Target, the bacterial endolytic peptidoglycan transglycosylase RlpA: MPPSRLRARLALVLAPFVLASCTQVNPRHDGTREAPLNCTQARHYQEAGTASWYGREHHGRRTASGQTFNMHGLTAAHRTLPFGSRIRVTNVGNGRSVVLTVNDRGPFIKGRFLDVSYRAARDLDFVRAGITRVKVEAVHAC

Starting design, a 68-residue minibinder: ESLRDRGRRYFVRLAVPLIERLEALREEGRPDSEEGRAVKARLRALRRRYRYGPSPSLLFDMRRILDQ

In silico complex, binder last:
């Protein structure tokens, strides 16, 4: 059994396994534990939870999509939305809203489901707080 | 696909389970146990070895989890 299949196959059965790789081609490729959403799932995506933001220390690094992170752009990191997805993010505490493009993967820490750029955090008015509760809904995907 | 894109995917594959394990150890009150120290050391070694690796969000996660 080739190792590119990695495994412990039945790993899949669980937990961790699926592994990383390569896309080669493909999807579950990024070595993440979750497959990317398909277009139908992405078009109907809605979720609420806690977001945080990242900025200057990461400016200029390559995101998971291969783009250069610009802290002044309107972008987000999400674990499973297709890159290029456009999401409306609303800060529940103040009602502010912004449309962001998903260009990065993460966050992978429990309790967070979205990281936004500095500019997004400014427009949502939560830079000082560092985190806030948000609602996210797809505007355009695929 | 550049070598950097492949390195990023491989880095995520190795690092995410370690981040998850360290979070579990924190919930159990044991982030500084022998196992917790070993997981932190592995995460730091991965970061050093794959200097093209972490995407911004993953690097941010590592900072949050390693600085606790």
């Amino acid at each position: 059994m080739p190792p590119s299949r990695l495994r412990a196959r039945l790993a899949l059965v669980l937990a961790p396994f699926v592994l990383a790789s390569c896309t080669q081609v493909n999807p579950r490729h990024d070595g993440t534990r979750e497959a990317p959403l398909n277009c139908t799932q992405a078009r109907h995506y809605q979720e609420a939870g806690t977001a945080s933001w990242y900025g200057r220390e990461h400016h200029g690094r390559r995101t998971a999509s291969g783009q250069t992170f610009n802290m002044h752009g309107l972008t987000a990191a999400h674990r499973t939305l297709p890159f290029g997805s456009r999401i409306r993010v609303t800060n529940v505490g103040n009602g502010r809203s912004v449309v962001l493009t998903v260009n990065d993967r993460g966050p992978f820490i429990k309790g967070r489901f979205l990281d936004v750029s500095y500019r997004a955090a400014r427009d949502l008015d939560f830079v000082r707080a560092g985190i806030t509760r948000v609602k996210v809904e797809a505007v355009h995907a695929c | 696909e550049s070598l950097r894109d492949r390195g990023r995917r491989y880095f995520v594959r190795l690092a995410v389970p370690l981040i998850e394990r360290l979070e579990a150890l924190r919930e159990e009150g044991r982030p500084d146990s022998e196992e917790g120290r070993a997981v932190k050391a592995r995460l730091r070694a991965l970061r050093r070895r794959y200097r093209y690796g972490p995407s911004p969000s993953l690097l941010f996660d590592m900072r949050r989890i390693l600085d606790q």

The site on RlpA combined strand residues, including Trp53, Tyr54, Arg61, Arg62 and Asp115, with loops carrying His58 and the stretch from Asp104 to Lys110. All effects on binding were estimated from modeled structures, and none was tested experimentally. The starting design had no reliable predicted pose. Each variant was made from the best binder so far, called the parent.

The first variant, with isoleucine in place of Val16 and alanine in place of Pro56, came out ahead in the prediction and became the parent. Ile16, in helix 1, rested against target Phe108. Ala56, in helix 3, met target Tyr54 and Phe69 and formed a backbone-to-backbone hydrogen bond with target Arg62. Alanine has the backbone NH that proline lacks, which may have helped, though either mutation could have been responsible.

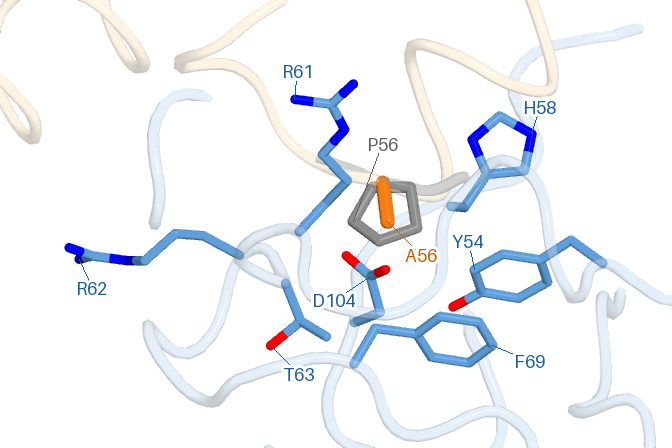
Alanine (orange) in place of Pro56 (gray), with target Tyr54, Arg62 and Phe69 (blue). Each close-up shows one of several predicted models, with close polar atoms joined by dashes; the text goes by what most predictions agree on, which may be fewer bonds.

Alanine in place of Arg4, glutamate in place of Tyr52 and histidine in place of Ala56 came out behind, with no dependable pose. Removing Arg4 should have eased repulsion from target Arg62, and Tyr52 had no stable contact, so crowding at position 56 seemed the likeliest cause.

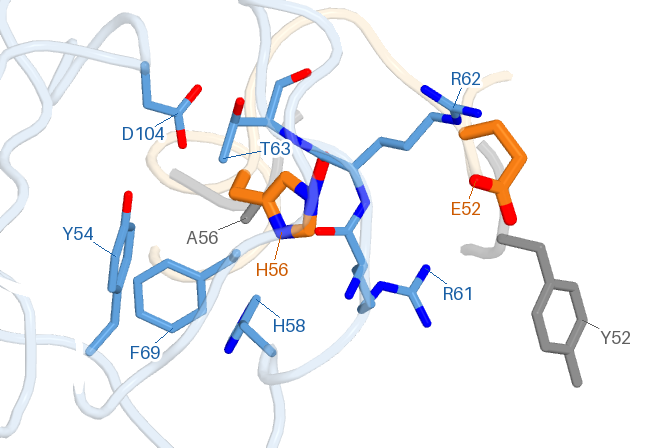
Histidine in place of Ala56 and glutamate in place of Tyr52, with target Tyr54, Arg61 and Phe69.

With glutamine in place of Arg64 and valine in place of Ile65, the binder came out ahead, and both helix 3 mutations were kept. Arg64 had bonded to target Ser52 and Asp115 but sat near the positive target Arg112. Neutral Gln64 hydrogen-bonded to that arginine instead, and Val65 packed more fully against target Ile109. Relieving the repulsion may have outweighed the lost salt bridge.

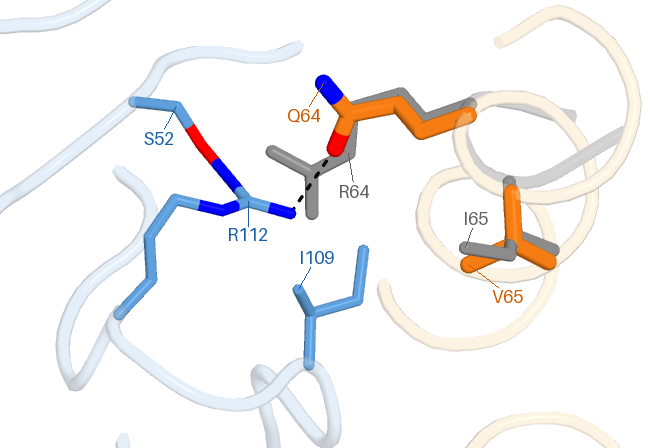
Glutamine in place of Arg64 and valine in place of Ile65, with target Ser52, Ile109 and Arg112.

A variant carrying valine in place of Ile16, histidine in place of Ser55 and methionine in place of Ala56 came out far behind. It could not be placed reliably. The parent's loop residue Ser55 had lain against target Thr63 and Ala64, so all three mutations altered contact positions, and the blame could not be divided.

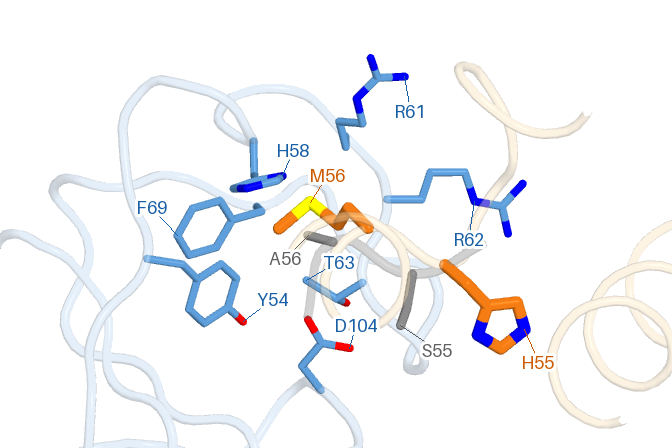
Methionine in place of Ala56 and histidine in place of Ser55, with target Tyr54, Arg62 and Thr63.

Tyrosine in place of Ser57, on its own, fell far behind in the prediction and left no convincing pose. This helix 3 serine had nestled against target Tyr54, hydrogen-bonding to target Asp104, Arg105 and Asp115. Such an enclosed spot probably had no room for a ring.

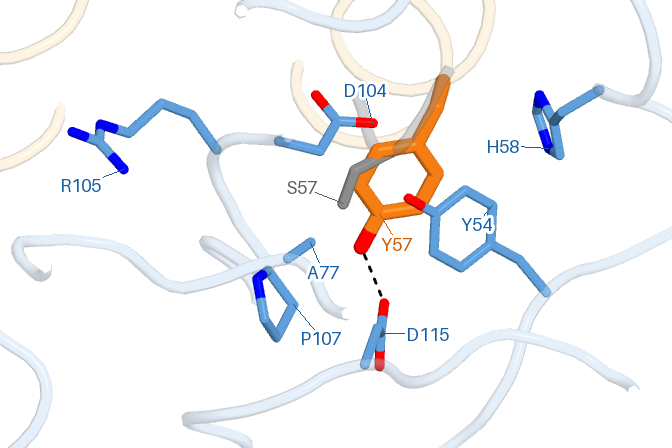
Tyrosine in place of Ser57, with target Tyr54, Asp104, Arg105 and Asp115.

Leucine in place of Ile16, paired with isoleucine in place of Val65, came out behind. Leu16 still lay against target Phe108, while Ile65 only grazed target Ile109. Both swaps preserved hydrophobic character, suggesting that shape mattered at one or both positions.

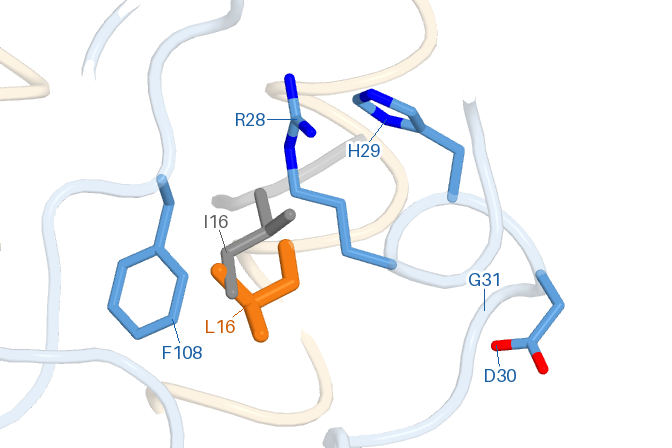
Leucine in place of Ile16, with target Gly31 and Phe108.

The prediction put threonine in place of Ile16 far behind the parent. No trustworthy pose remained. Threonine branches like isoleucine but is shorter and polar, so target Phe108 apparently needed a more substantial nonpolar partner.

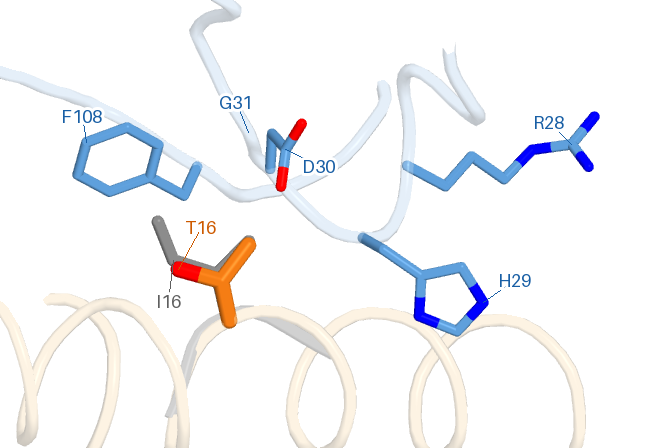
Threonine in place of Ile16, with target Gly31 and Phe108.

Histidine in place of Arg13, asparagine in place of Ile16 and serine in place of Phe60 also came out far behind, without a settled pose. Arg13 had made no lasting contact, but Phe60 had packed among target Trp53, Tyr54, His58 and Asp115. Making both positions 16 and 60 polar plausibly stripped packing from two helices at once.

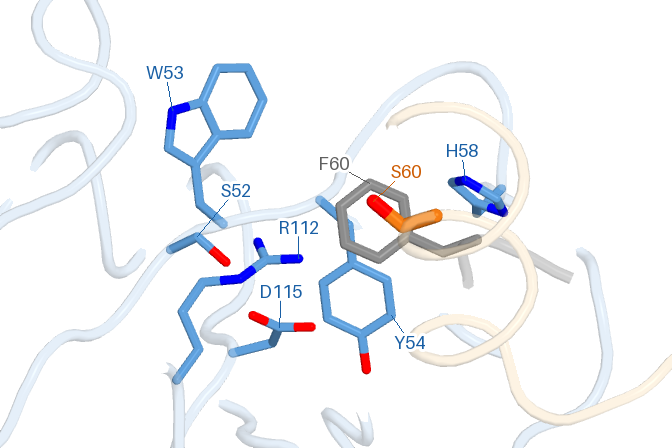
Serine in place of Phe60, with target Trp53, Tyr54, His58 and Asp115.

Combining tyrosine in place of Arg8, arginine in place of Ile16 and aspartate in place of Ser55 left the binder far behind, its placement uncertain. Arg8 had merely brushed target Arg62. The likelier problems were a charge facing target Phe108 and a new carboxylate near target Asp104.

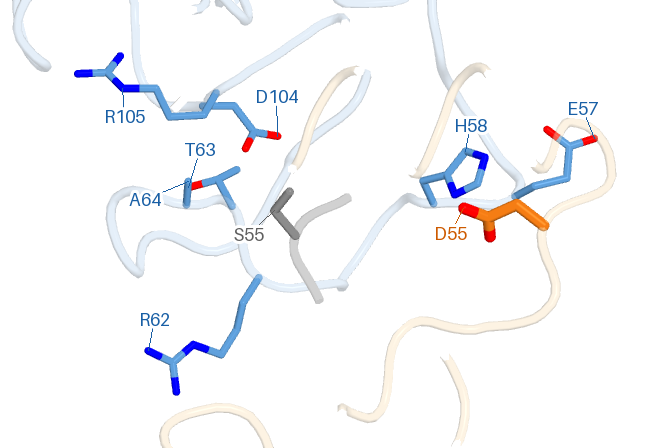
Aspartate in place of Ser55, with target Thr63, Ala64 and Asp104.

Alanine in place of Ser57 came out ahead in the prediction and was carried forward. The hydrogen bonds to target Arg105 and Asp115 disappeared, but Ala57 kept the backbone bond to target Asp104 and packed against both that residue and target Tyr54. Binder Asp5 also gained a salt bridge with target Arg62. Taken with the tyrosine result, this suggested that small size counted for more here than a hydroxyl.

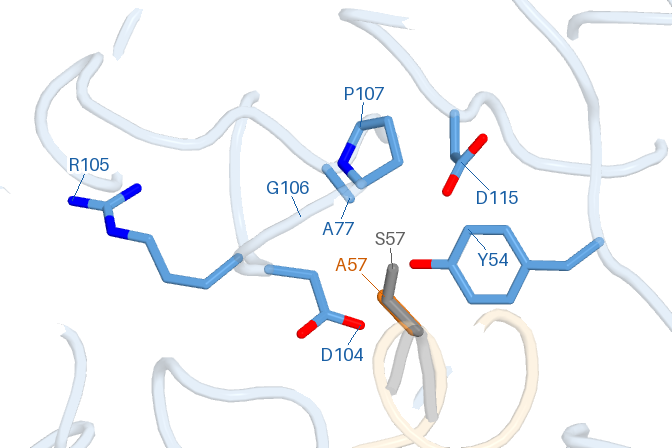
Alanine in place of Ser57, with target Tyr54, Asp104 and Asp115.

Next, aspartate in place of Glu27, glutamine in place of Arg37 and proline in place of Arg51 came out ahead, giving a new parent. Asp27 retained the salt bridge to target Lys110, Pro51 retained the backbone bond to target Arg61, and position 37 still had no regular partner. Target Arg61 gained a backbone bond with binder Pro54 and packing from binder Ala56, although binder Arg63 lost its salt bridge to target Glu57. Proline may have stiffened the loop in a useful shape.

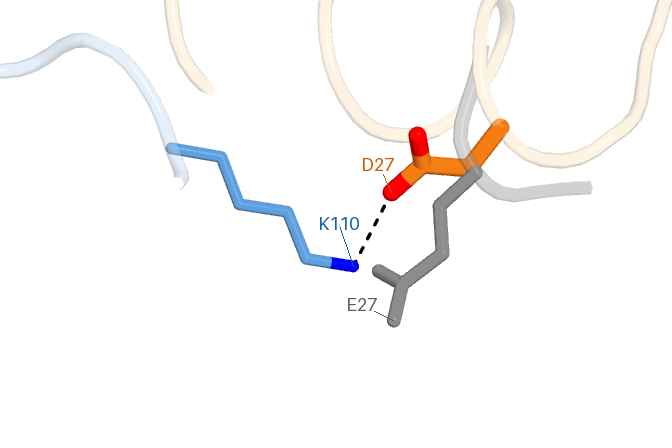
Aspartate in place of Glu27, with target Lys110.

With leucine in place of Arg9, the variant came out behind. The arginine had reached from helix 1 to target Arg28 and Gly31, whereas leucine only skimmed target His29 and Gly31, perhaps because it was too short.

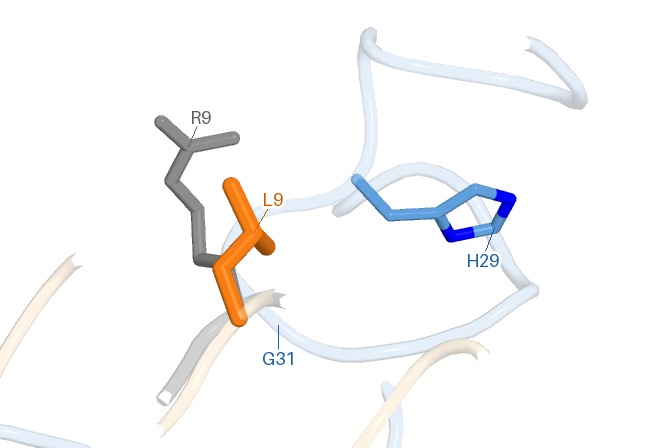
Leucine in place of Arg9, with target His29 and Gly31.

Methionine in place of Glu1 plus glycine in place of Tyr52 likewise finished behind. Their respective faint contacts with target Arg28 and Arg61 vanished, as did the contacts of binder Pro54 and Ala56 with target Arg61. Glycine may have loosened the loop holding them there.

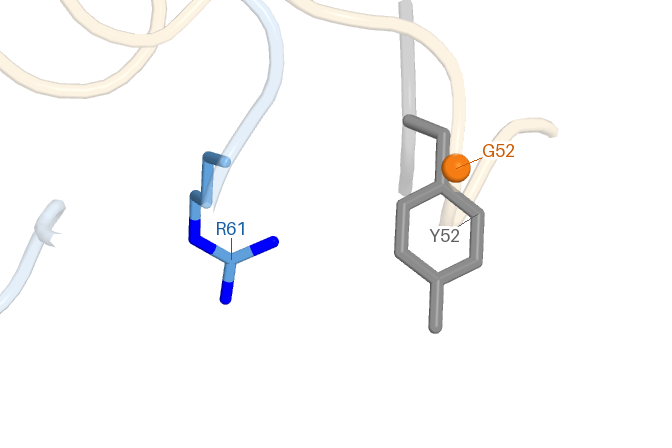
Glycine in place of Tyr52, with target Arg61.

Phenylalanine in place of Glu20, glutamine in place of Glu23 and histidine in place of Tyr50 came out ahead, and all were retained. Phe20 packed against target Phe108, which the glutamate had hardly reached. Gln23 kept its contacts with target Ile109 and Lys110 and added a hydrogen bond to the backbone of target Phe108. Position 50 made no consistent contact either way, so the gain probably arose in helix 1.

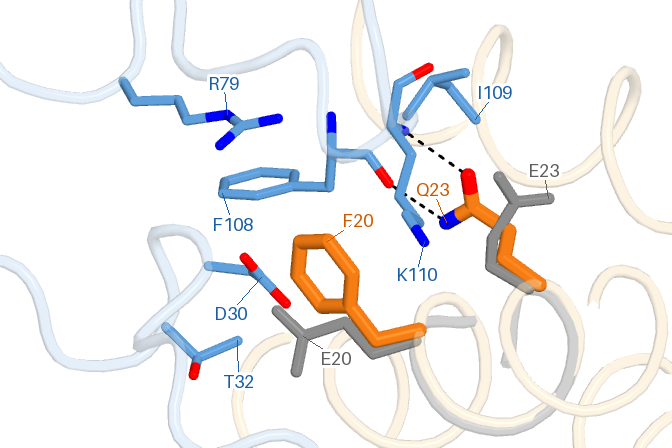
Glutamine in place of Glu23 and phenylalanine in place of Glu20, with target Phe108, Ile109 and Lys110.

A variant with alanine in place of Leu3, histidine in place of Phe60 and serine in place of Asp61 moved ahead in the prediction and became the parent. His60 still packed against target Tyr54 and His58, adding hydrogen bonds to that histidine and the backbone of target Trp53. Ser61 preserved a bond to the backbone of target Phe108 while removing a negative charge near target Asp115. Either could have helped, while position 3 never engaged the target steadily.

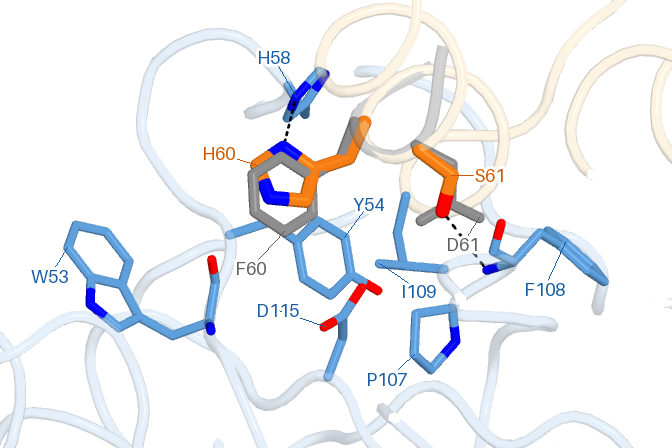
Histidine in place of Phe60 and serine in place of Asp61, with target Trp53, His58, Phe108 and Asp115.

Tryptophan in place of Ile16, aspartate in place of Tyr52 and glutamine in place of Ala56 came out far behind, lacking a credible pose. Tyr52 had touched target Arg61 only lightly, so excess bulk at the two packed positions, 16 and 56, was a reasonable suspect.

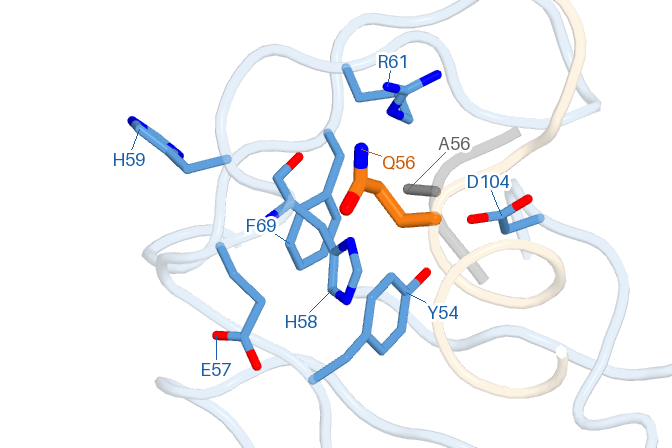
Glutamine in place of Ala56, with target Tyr54, Arg61 and Phe69.

With lysine in place of Phe20, glutamate in place of Asp27 and arginine in place of Ala38, the binder came out behind. Lys20 gave up the ring's packing against target Gly31, Phe108 and Lys110, and binder Gln23 lost its bond to target Phe108. Glu27 kept the salt bridge and position 38 remained uninvolved, which pointed toward position 20.

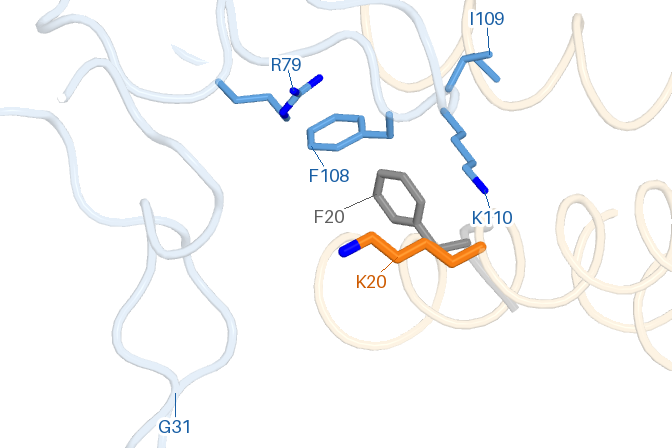
Lysine in place of Phe20, with target Gly31, Phe108 and Lys110.

Asparagine in place of both Phe20 and His60, with phenylalanine in place of Val65, landed far behind in the prediction. Asn20 traded aromatic packing for a bond to the backbone of target Gly31, Asn60 lacked the bond to target Trp53, and Gln23 again lost its bond to target Phe108. Phe65 made fuller contact with target Ile109, which the parent's valine by then only grazed, but apparently could not compensate.

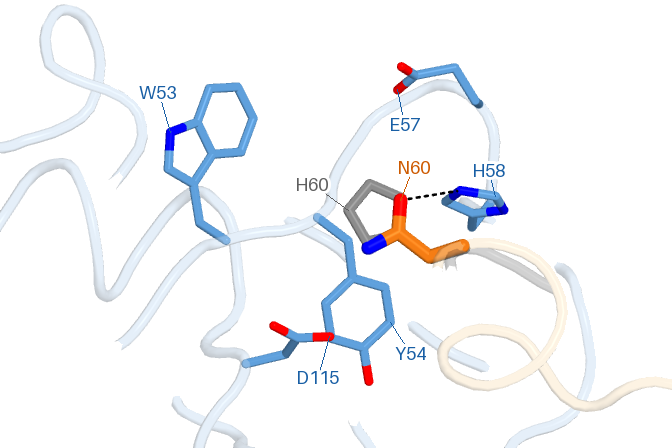
Asparagine in place of His60, with target Trp53, Tyr54 and His58.

The best design overall was the variant that introduced Ala3, His60 and Ser61, which came out far ahead of the start and had a confidently predicted interface: ESARDRGRRYFVRLAIPLIFRLQALRDEGRPDSEEGQAVKARLRALRRRHPYGPSAALLHSMRQVLDQ

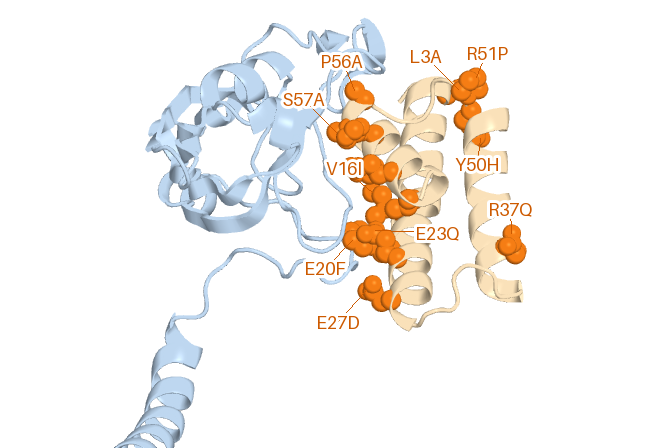
The final complex, with the target pale blue, the binder pale orange and side chains changed from the start as orange spheres.

The predictions favored a binder that covered target Phe108 with nonpolar side chains: Ile16, Ile19, Phe20 and Leu58. Around that patch, binder Gln23 and Ser61 hydrogen-bonded to the target loop's backbone, and an acidic residue at 27 paired with target Lys110. Against the strands, they favored alanines at binder positions 56 and 57, a hydrogen-bonding ring at 60, and a proline-containing loop making backbone bonds to target Arg61.

Single mutations gave the firmest predicted preferences: isoleucine over threonine at 16, alanine over serine and especially tyrosine at 57, and arginine over leucine at 9. Combined mutations suggested, less certainly, avoiding larger residues at 55 and 56, polar or oversized ones at 16, polar ones at 20, glycine at 52, and like charges beside target Arg112 and Asp115.